Client: The target is a SWIM-type domain-containing protein from Methylobacterium.

Target sequence: MSEIVFTVRSESDGAQYRLEASRTDRGIRFTCSCAAGLKGAHCQHRLALLLKDTRACVEVIDADVAALHQMAKGSHLMQAVEMMVQAQATVDEAQADLRRAKRVLATMLGG

Starting nanobody, numbered sequentially: EVQLVESGGGVVQPGGSLRLSCVASRITIDGSFMAWYRQTPGNQRDWLATILSSDSTSYADSVKGRFTVSRDNAKNTVYLQMNSLRPEDTALYYCRDRSGNYWGQGTLVTVSS

The predicted pose of the binder on its target:
């Protein structure tokens, strides 16, 4: 596959952006035409698709989503996404620990 | 619309085992980020386990060594194998698709003598 293209729509203003993915010899190139993407910054449009969230896509073609994931599989890009997901799980666990500690404290204070 | 349906909950004695299933529709779970949570009355949902796109897994300390998350792509199903169950594991168990922030309706597990 030389290139995969997605079109996404911003929920806030209806603007459409073009995302393009292609395999390179050393990994994956995945770009977005939004302002952040044009500046080389992180953008939520690319992250959403790497997470398989297609809710912003104008048209969804399942084969293109599958092709993106095969292209990204094992890449440094996908490793970074996985690191982010795991970090959020760690935050969630810490929040649950705090809630449990507060419940124990409430019991010790008499309810 | 994406749907997640949990099953396999029930009543089990302490020390027992259960396997929960989460069948997904309208999303292919191969490569998805899937997780299990549980909720007791009056509390928020607590994270238990995650299976990443790569099939790497991670667990909350309270269940590590006792619970195992896995997936069967052919059946589009995620599992939670729960062993050495304790009364404090009694809860409503939820499957979550982290990718699209979809939740199932939950399956009740009761660990009681």
């Amino acid at each position: 596959m030389s290139e995969i293209v997605f079109t996404v729509r911003s929920e806030s203003d209806g603007a459409q952006y073009r995302l393009e993915a292609s395999r390179t010899d050393r990994g994956i190139r995945f770009t977005c035409s939004c302002a952040a993407g044009l500046k080389g910054a992180h953008c939520q449009h690319r992250l959403a698709l790497l997470l398989k969230d297609t809710r912003a896509c104008v048209e969804v073609i399942d084969a293109d989503v599958a092709a993106l994931h095969q292209m990204a599989k094992g890449s440094h890009l996908m490793q970074a996404v996985e690191m982010m997901v795991q970090a959020q799980a760690t935050v969630d666990e810490a929040q649950a620990d705090l809630r449990r500690a507060k419940r124990v404290l409430a019991t010790m204070l008499g309810g | 619309e994406v749907q997640l349906v949990e099953s396999g909950g029930g009543v089990v004695q302490p020390g027992g085992s259960l396997r929960l299933s989460c069948v997904a529709s309208r999303i292919t779970i191969d490569g998805s980020f899937m997780a299990w949570y549980r909720q007791t009355p009056g509390n928020q949902r607590d994270w238990l386990a995650t299976i990443l796109s790569s099939d790497s897994t991670s667990y909350a300390d309270s269940v590590k060594g006792r619970f195992t998350v896995s997936r069967d792509n052919a059946k589009n199903t995620v599992y939670l194998q729960m062993n050495s169950l304790r009364p404090e594991d009694t809860a409503l168990y939820y499957c979550r698709d982290r990718s699209g922030n979809y939740w199932g309706q939950g399956t009740l597990v009761t660990v009681s003598s």

Consultant: Every structure and every shift in binding discussed here is a computed prediction, unconfirmed by measurement.

Client: Does F33I in the binder reduce its hold on the target?

Consultant: Yes, the predicted hold is greatly reduced. F33, in CDR1, rests on the target's L51, M78, V81, E82 and V85. With isoleucine no reliable complex emerges, perhaps because it covers less of that largely hydrophobic patch. The parent sequence stays.

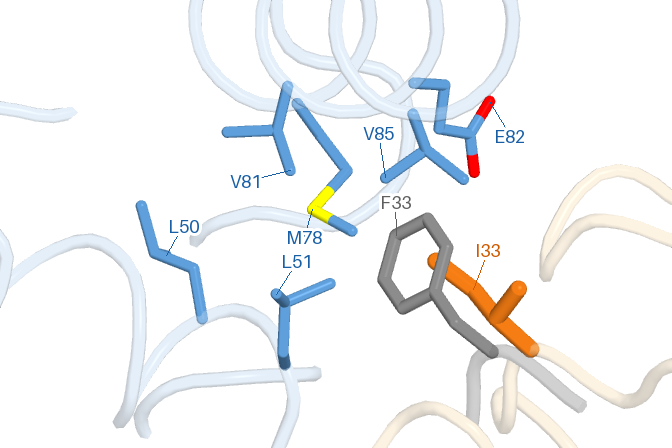
F33I near target L51, M78 and V85, with the old side chain gray, the new one orange and target residues blue. Each close-up shows one of several predicted models, with close polar atoms joined by dashes; the description keeps to bonds found in a majority of the models.

Client: Is F33I+S54Y+S99G worth making?

Consultant: Probably, yes; a gain in binding is predicted. I33 keeps only the target's V85. In CDR2, S54 hydrogen-bonds to target E82, whereas Y54 bonds to the H69 backbone and lies against K73, M78 and E82. In CDR3, G99 gives up serine's packing and its bond to the target's L51 backbone. The tyrosine's reach may compensate, though neither it nor the glycine is tested alone. This becomes the parent sequence.

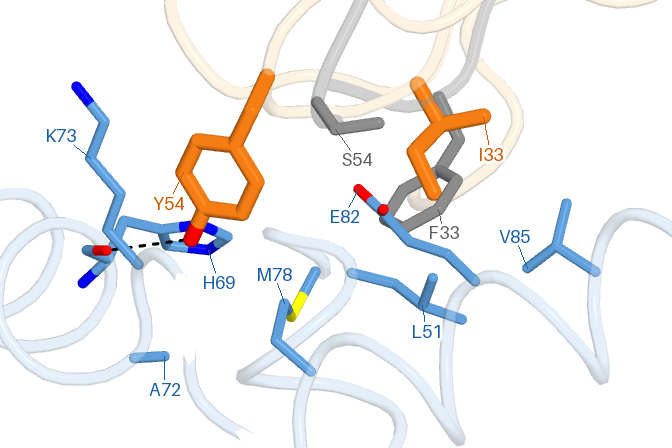
F33I and S54Y near target H69, K73, M78, E82 and V85.

Client: What does D30P+L52F+G99N do to affinity?

Consultant: It lowers predicted affinity sharply, leaving no dependable pose. In the parent sequence, D30's backbone bonds to target K52, L52 sits on target E82 and V85, and G99 grazes the surface. Proline restricts the backbone and the other changes add bulk, but the cause can't be isolated. None is kept.

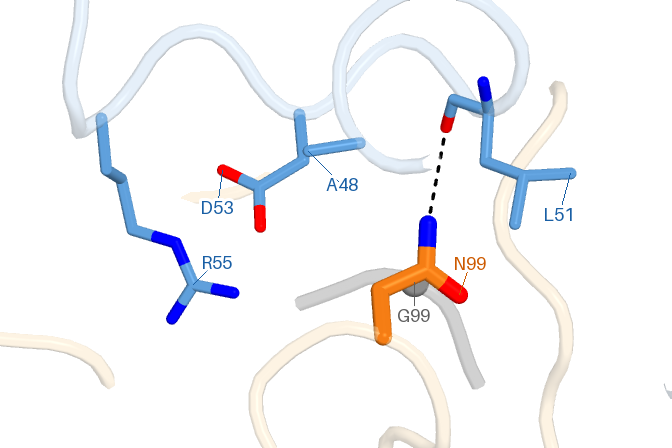
G99N near target L51, D53 and R55.

Client: How would I33L change engagement with the target?

Consultant: It weakens modelled engagement severely. I33 rests on target V85, while leucine yields no trustworthy complex. The two are equally large, so branching may matter, but the contacts don't explain such a drop. Isoleucine stays.

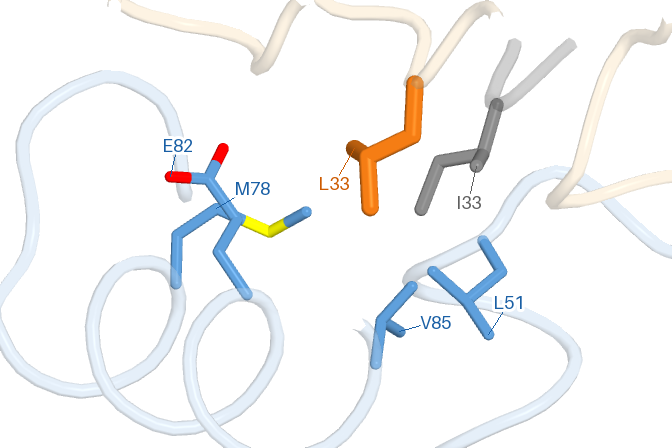
I33L near target L51, M78 and V85.

Client: What does G99D do to binding?

Consultant: It weakens predicted binding greatly. G99 only brushes the target's L51, D53 and R55, and the aspartate variant finds no convincing pose. Crowding, or repulsion from D53, could be responsible. Glycine stays.

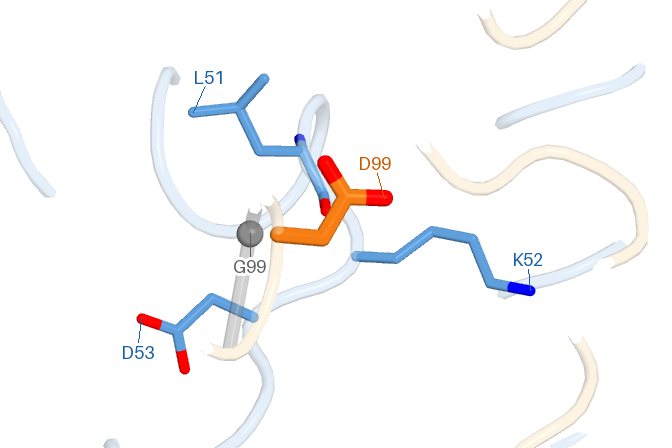
G99D laid onto the earlier design's pose, near target L51, K52 and D53.

Client: Does R98W loosen the binder's hold?

Consultant: No, the predicted hold becomes much firmer. R98, in CDR3, scarcely reaches target Q88, whereas W98 settles against L51, M84, V85 and Q88. A broad, rigid ring plausibly suits this mostly nonpolar surface better than a flexible, charged chain. W98 joins the parent sequence.

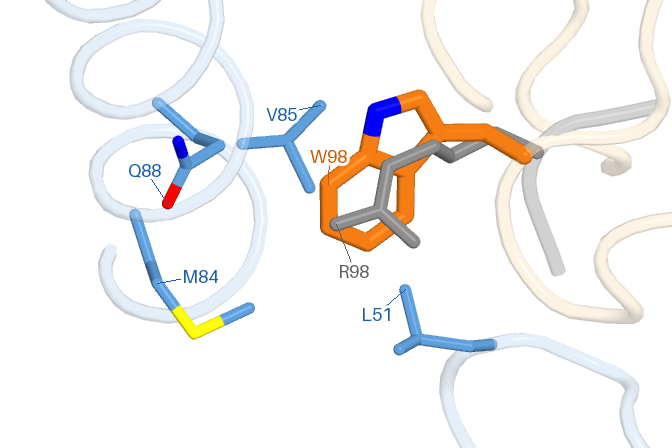
R98W near target L51, M84, V85 and Q88.

Client: Would S53R+S58V+G99D be worthwhile?

Consultant: Probably not; binding is predicted to fall steeply, with no reliable complex. In CDR2, S53 bonds to target E82 through backbone and side chain, while S58 skims Q86. G99D was already damaging alone, so this says little about arginine or valine. All are dropped.

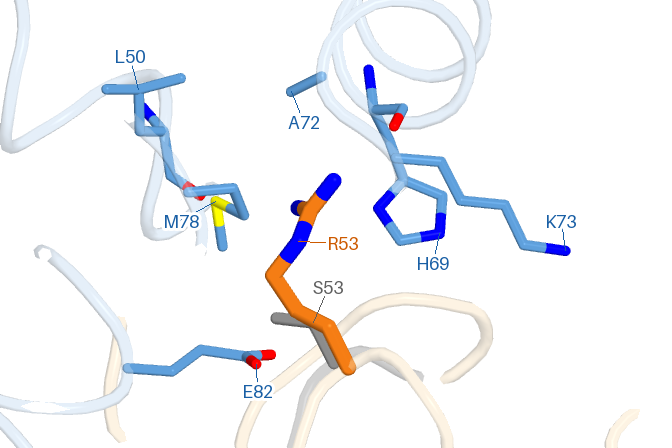
S53R laid onto the earlier design's pose, near target H69, M78 and E82.

Client: What does G99Y do to affinity?

Consultant: It lowers computed affinity drastically. Glycine's faint contact with target L51 and D53 gives way to an uncertain pose. Tyrosine is uncharged, so room or loop shape may matter here beyond charge. The parent sequence stands.

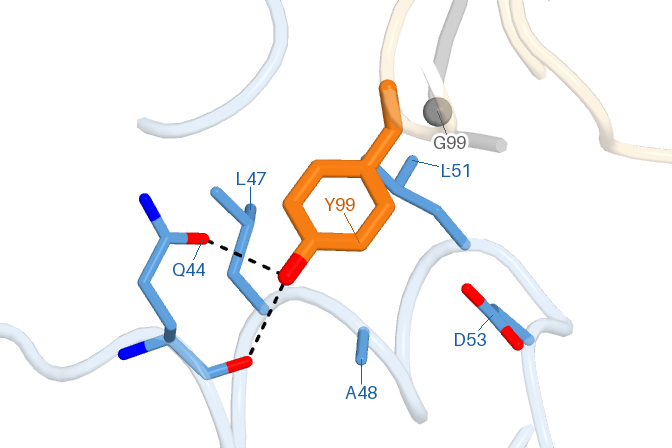
G99Y near target L47, A48, L51 and D53.

Client: How would I33T alter engagement?

Consultant: It weakens predicted engagement. I33 sits against target V85, but T33 hardly reaches V85 or L51. Threonine keeps the branching but is shorter and polar, probably a poorer match for these hydrophobic neighbours. We keep isoleucine.

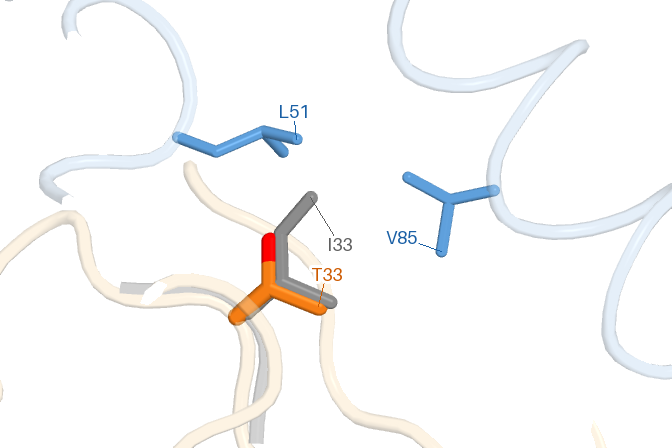
I33T near target L51 and V85.

Client: What does L52F+G99S do to binding?

Consultant: It weakens modelled binding substantially. F52 meets the same target residues as leucine: E82, V85 and Q86. S99 adds packing and a backbone-directed hydrogen bond at target L51, but the binder's W98 loses L51 and M84. The new bond may come at the tryptophan's expense, though either change could contribute. Neither is kept.

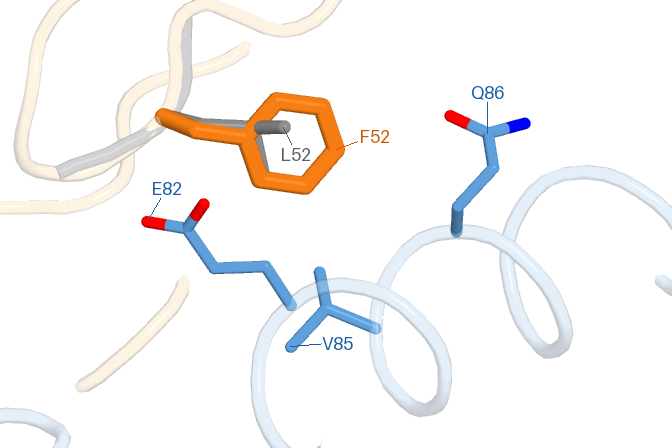
L52F near target E82, V85 and Q86.

Client: Does Y54W reduce the hold?

Consultant: No, the predicted hold is about the same. Tryptophan keeps the bond to target H69's side chain and the packing on H69, K73 and M78, and adds A72. It loses tyrosine's bonds to the H69 and K73 backbones, and the binder's L52 slips off V85. These effects seem to cancel, so Y54 stays.

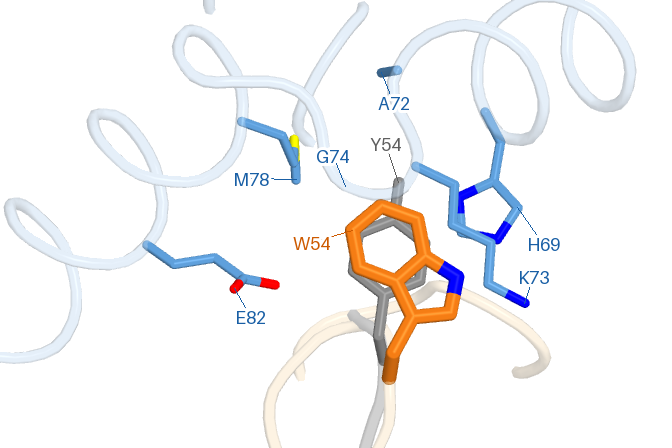
Y54W near target H69, A72, K73 and M78.

Client: Is D30E+G31Y worth trying?

Consultant: Probably, yes; stronger binding is expected. In CDR1, E30 retains aspartate's backbone bond to target K52. G31 hardly touches K52 and H69, whereas Y31 lies along the target helix at A66, H69 and Q70. The binder's T28 also gains a bond to K52. The ring's added coverage is a plausible reason, but the changes aren't separated. Both enter the parent sequence.

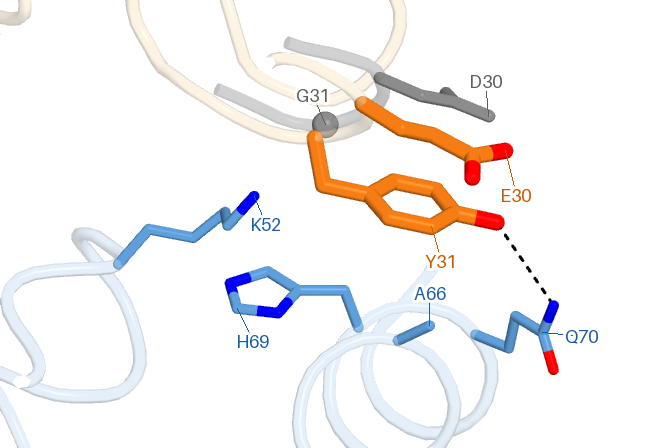
G31Y and D30E near target K52, A66, H69 and Q70.

Client: What does G99S alone do to affinity?

Consultant: It lowers predicted affinity sharply. G99 sits lightly by target L51, D53 and R55, and serine leaves no credible pose. The starting design accommodated serine, so the need for glycine's smallness or flexibility apparently depends on the surrounding changes. Glycine remains.

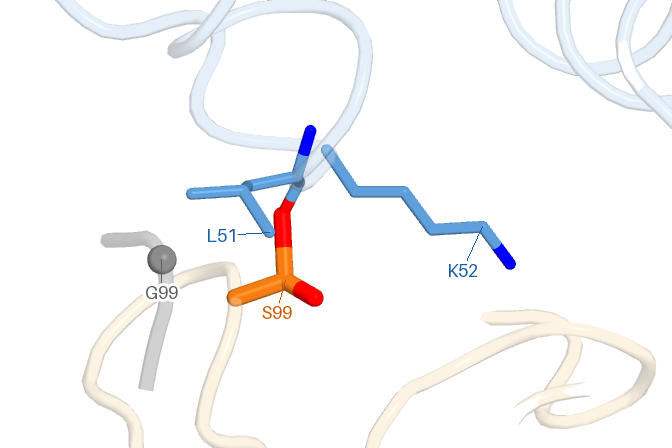
G99S near target L51 and K52.

Client: How would Y31F affect engagement?

Consultant: It leaves computed engagement essentially unchanged. Phenylalanine covers the target's A66, H69 and Q70 just as tyrosine does, suggesting the hydroxyl contributes little. The parent sequence keeps Y31.

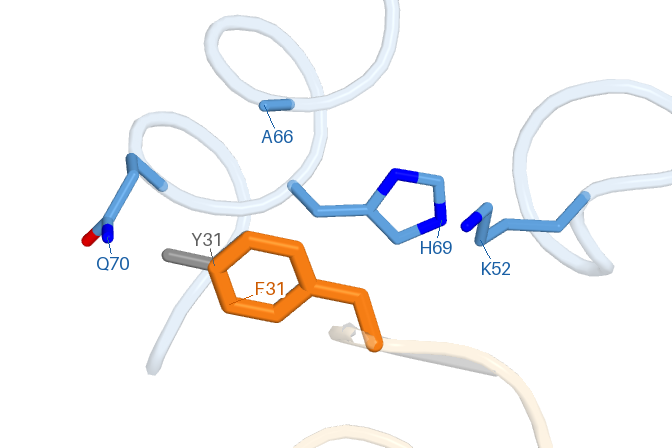
Y31F near target A66, H69 and Q70.

Client: What does Y31G+L52F+G99S do to binding?

Consultant: It weakens predicted binding greatly. G31 gives up the ring's packing on target A66, H69 and Q70, while F52 keeps leucine's partners. S99 again bonds to the target's L51 backbone as W98 loses L51, and T28 loses a bond to K52. G99S is harmful by itself, so the others' shares are unclear. None carries forward.

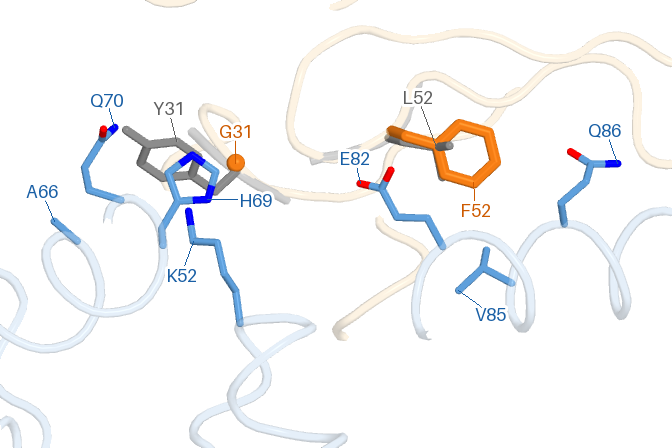
L52F and Y31G near target A66, H69, Q70, E82, V85 and Q86.

Client: Does S58T weaken the hold?

Consultant: No, the modelled hold is about level. Serine skims target Q86 and threonine, with its extra methyl, packs against it, apparently too small an addition to matter. S58 stays.

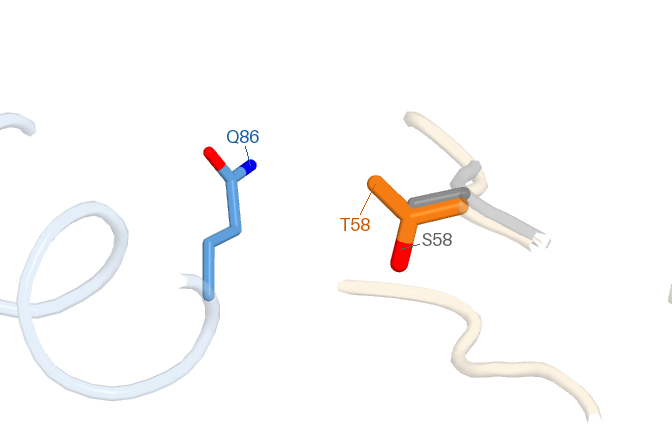
S58T near target Q86.

Client: Would S32W be worth making?

Consultant: Probably not; binding is predicted to fall heavily. S32, in CDR1, hydrogen-bonds to target K52, and tryptophan gives no dependable complex. It removes the hydroxyl and may be too bulky for this spot. Serine stays.

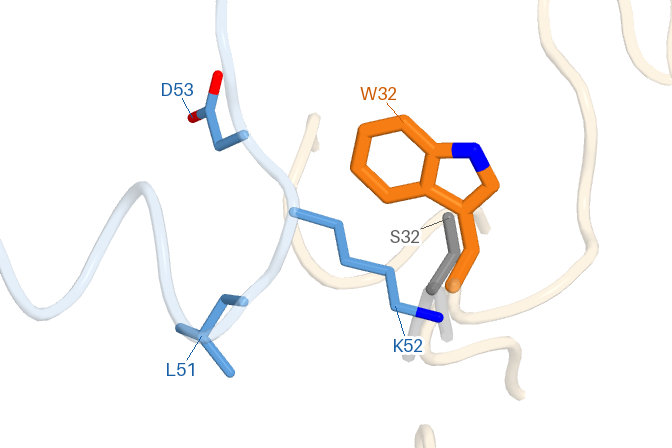
S32W near target L51, K52 and D53.

Client: Which design comes out best overall?

Consultant: The one carrying D30E+G31Y+F33I+S54Y+R98W+S99G. It is predicted to bind far better than the start, with a confidently modelled interface.

Final sequence: EVQLVESGGGVVQPGGSLRLSCVASRITIEYSIMAWYRQTPGNQRDWLATILSYDSTSYADSVKGRFTVSRDNAKNTVYLQMNSLRPEDTALYYCRDWGGNYWGQGTLVTVSS

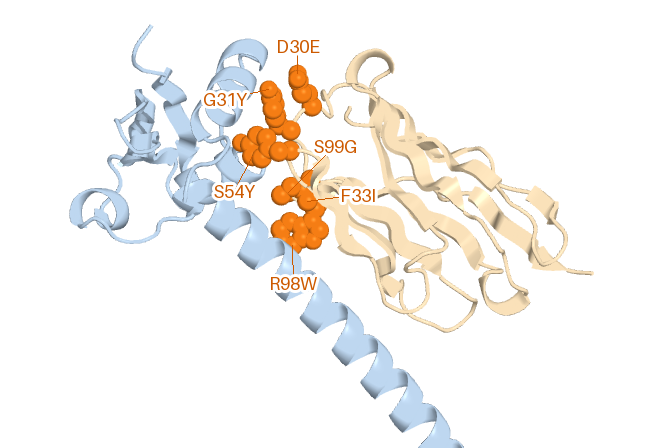
The final complex, with the target pale blue, the binder pale orange and side chains that differ from the start as orange spheres.

Client: What does this target want from a binder?

Consultant: The predictions favor aromatic rings at particular sites. The clearest is the binder's W98, on target L51, V85 and Q88. Tyrosine or tryptophan suits binder position 54, against target H69, K73 and M78, and tyrosine or phenylalanine suits position 31, against A66, H69 and Q70. The binder's I33 and L52 supply hydrophobic packing on V85, though isoleucine is favored only alongside other changes.

Polar contacts surround this packing. The binder's T28, E30 and S32 bond to target K52, S53 to E82, and G100 to R55. In the framework, which no trial alters, D46 forms salt bridges with target R99 and R100, N43 bonds to R103, Q44 to R99, and W47 rests on A89 and E93.

In this design the predictions favor glycine at binder position 99, and disfavor serine, aspartate or tyrosine there, leucine or threonine at 33, and tryptophan at 32. An added contact is no guarantee of a predicted gain, especially when a neighbour loses its packing.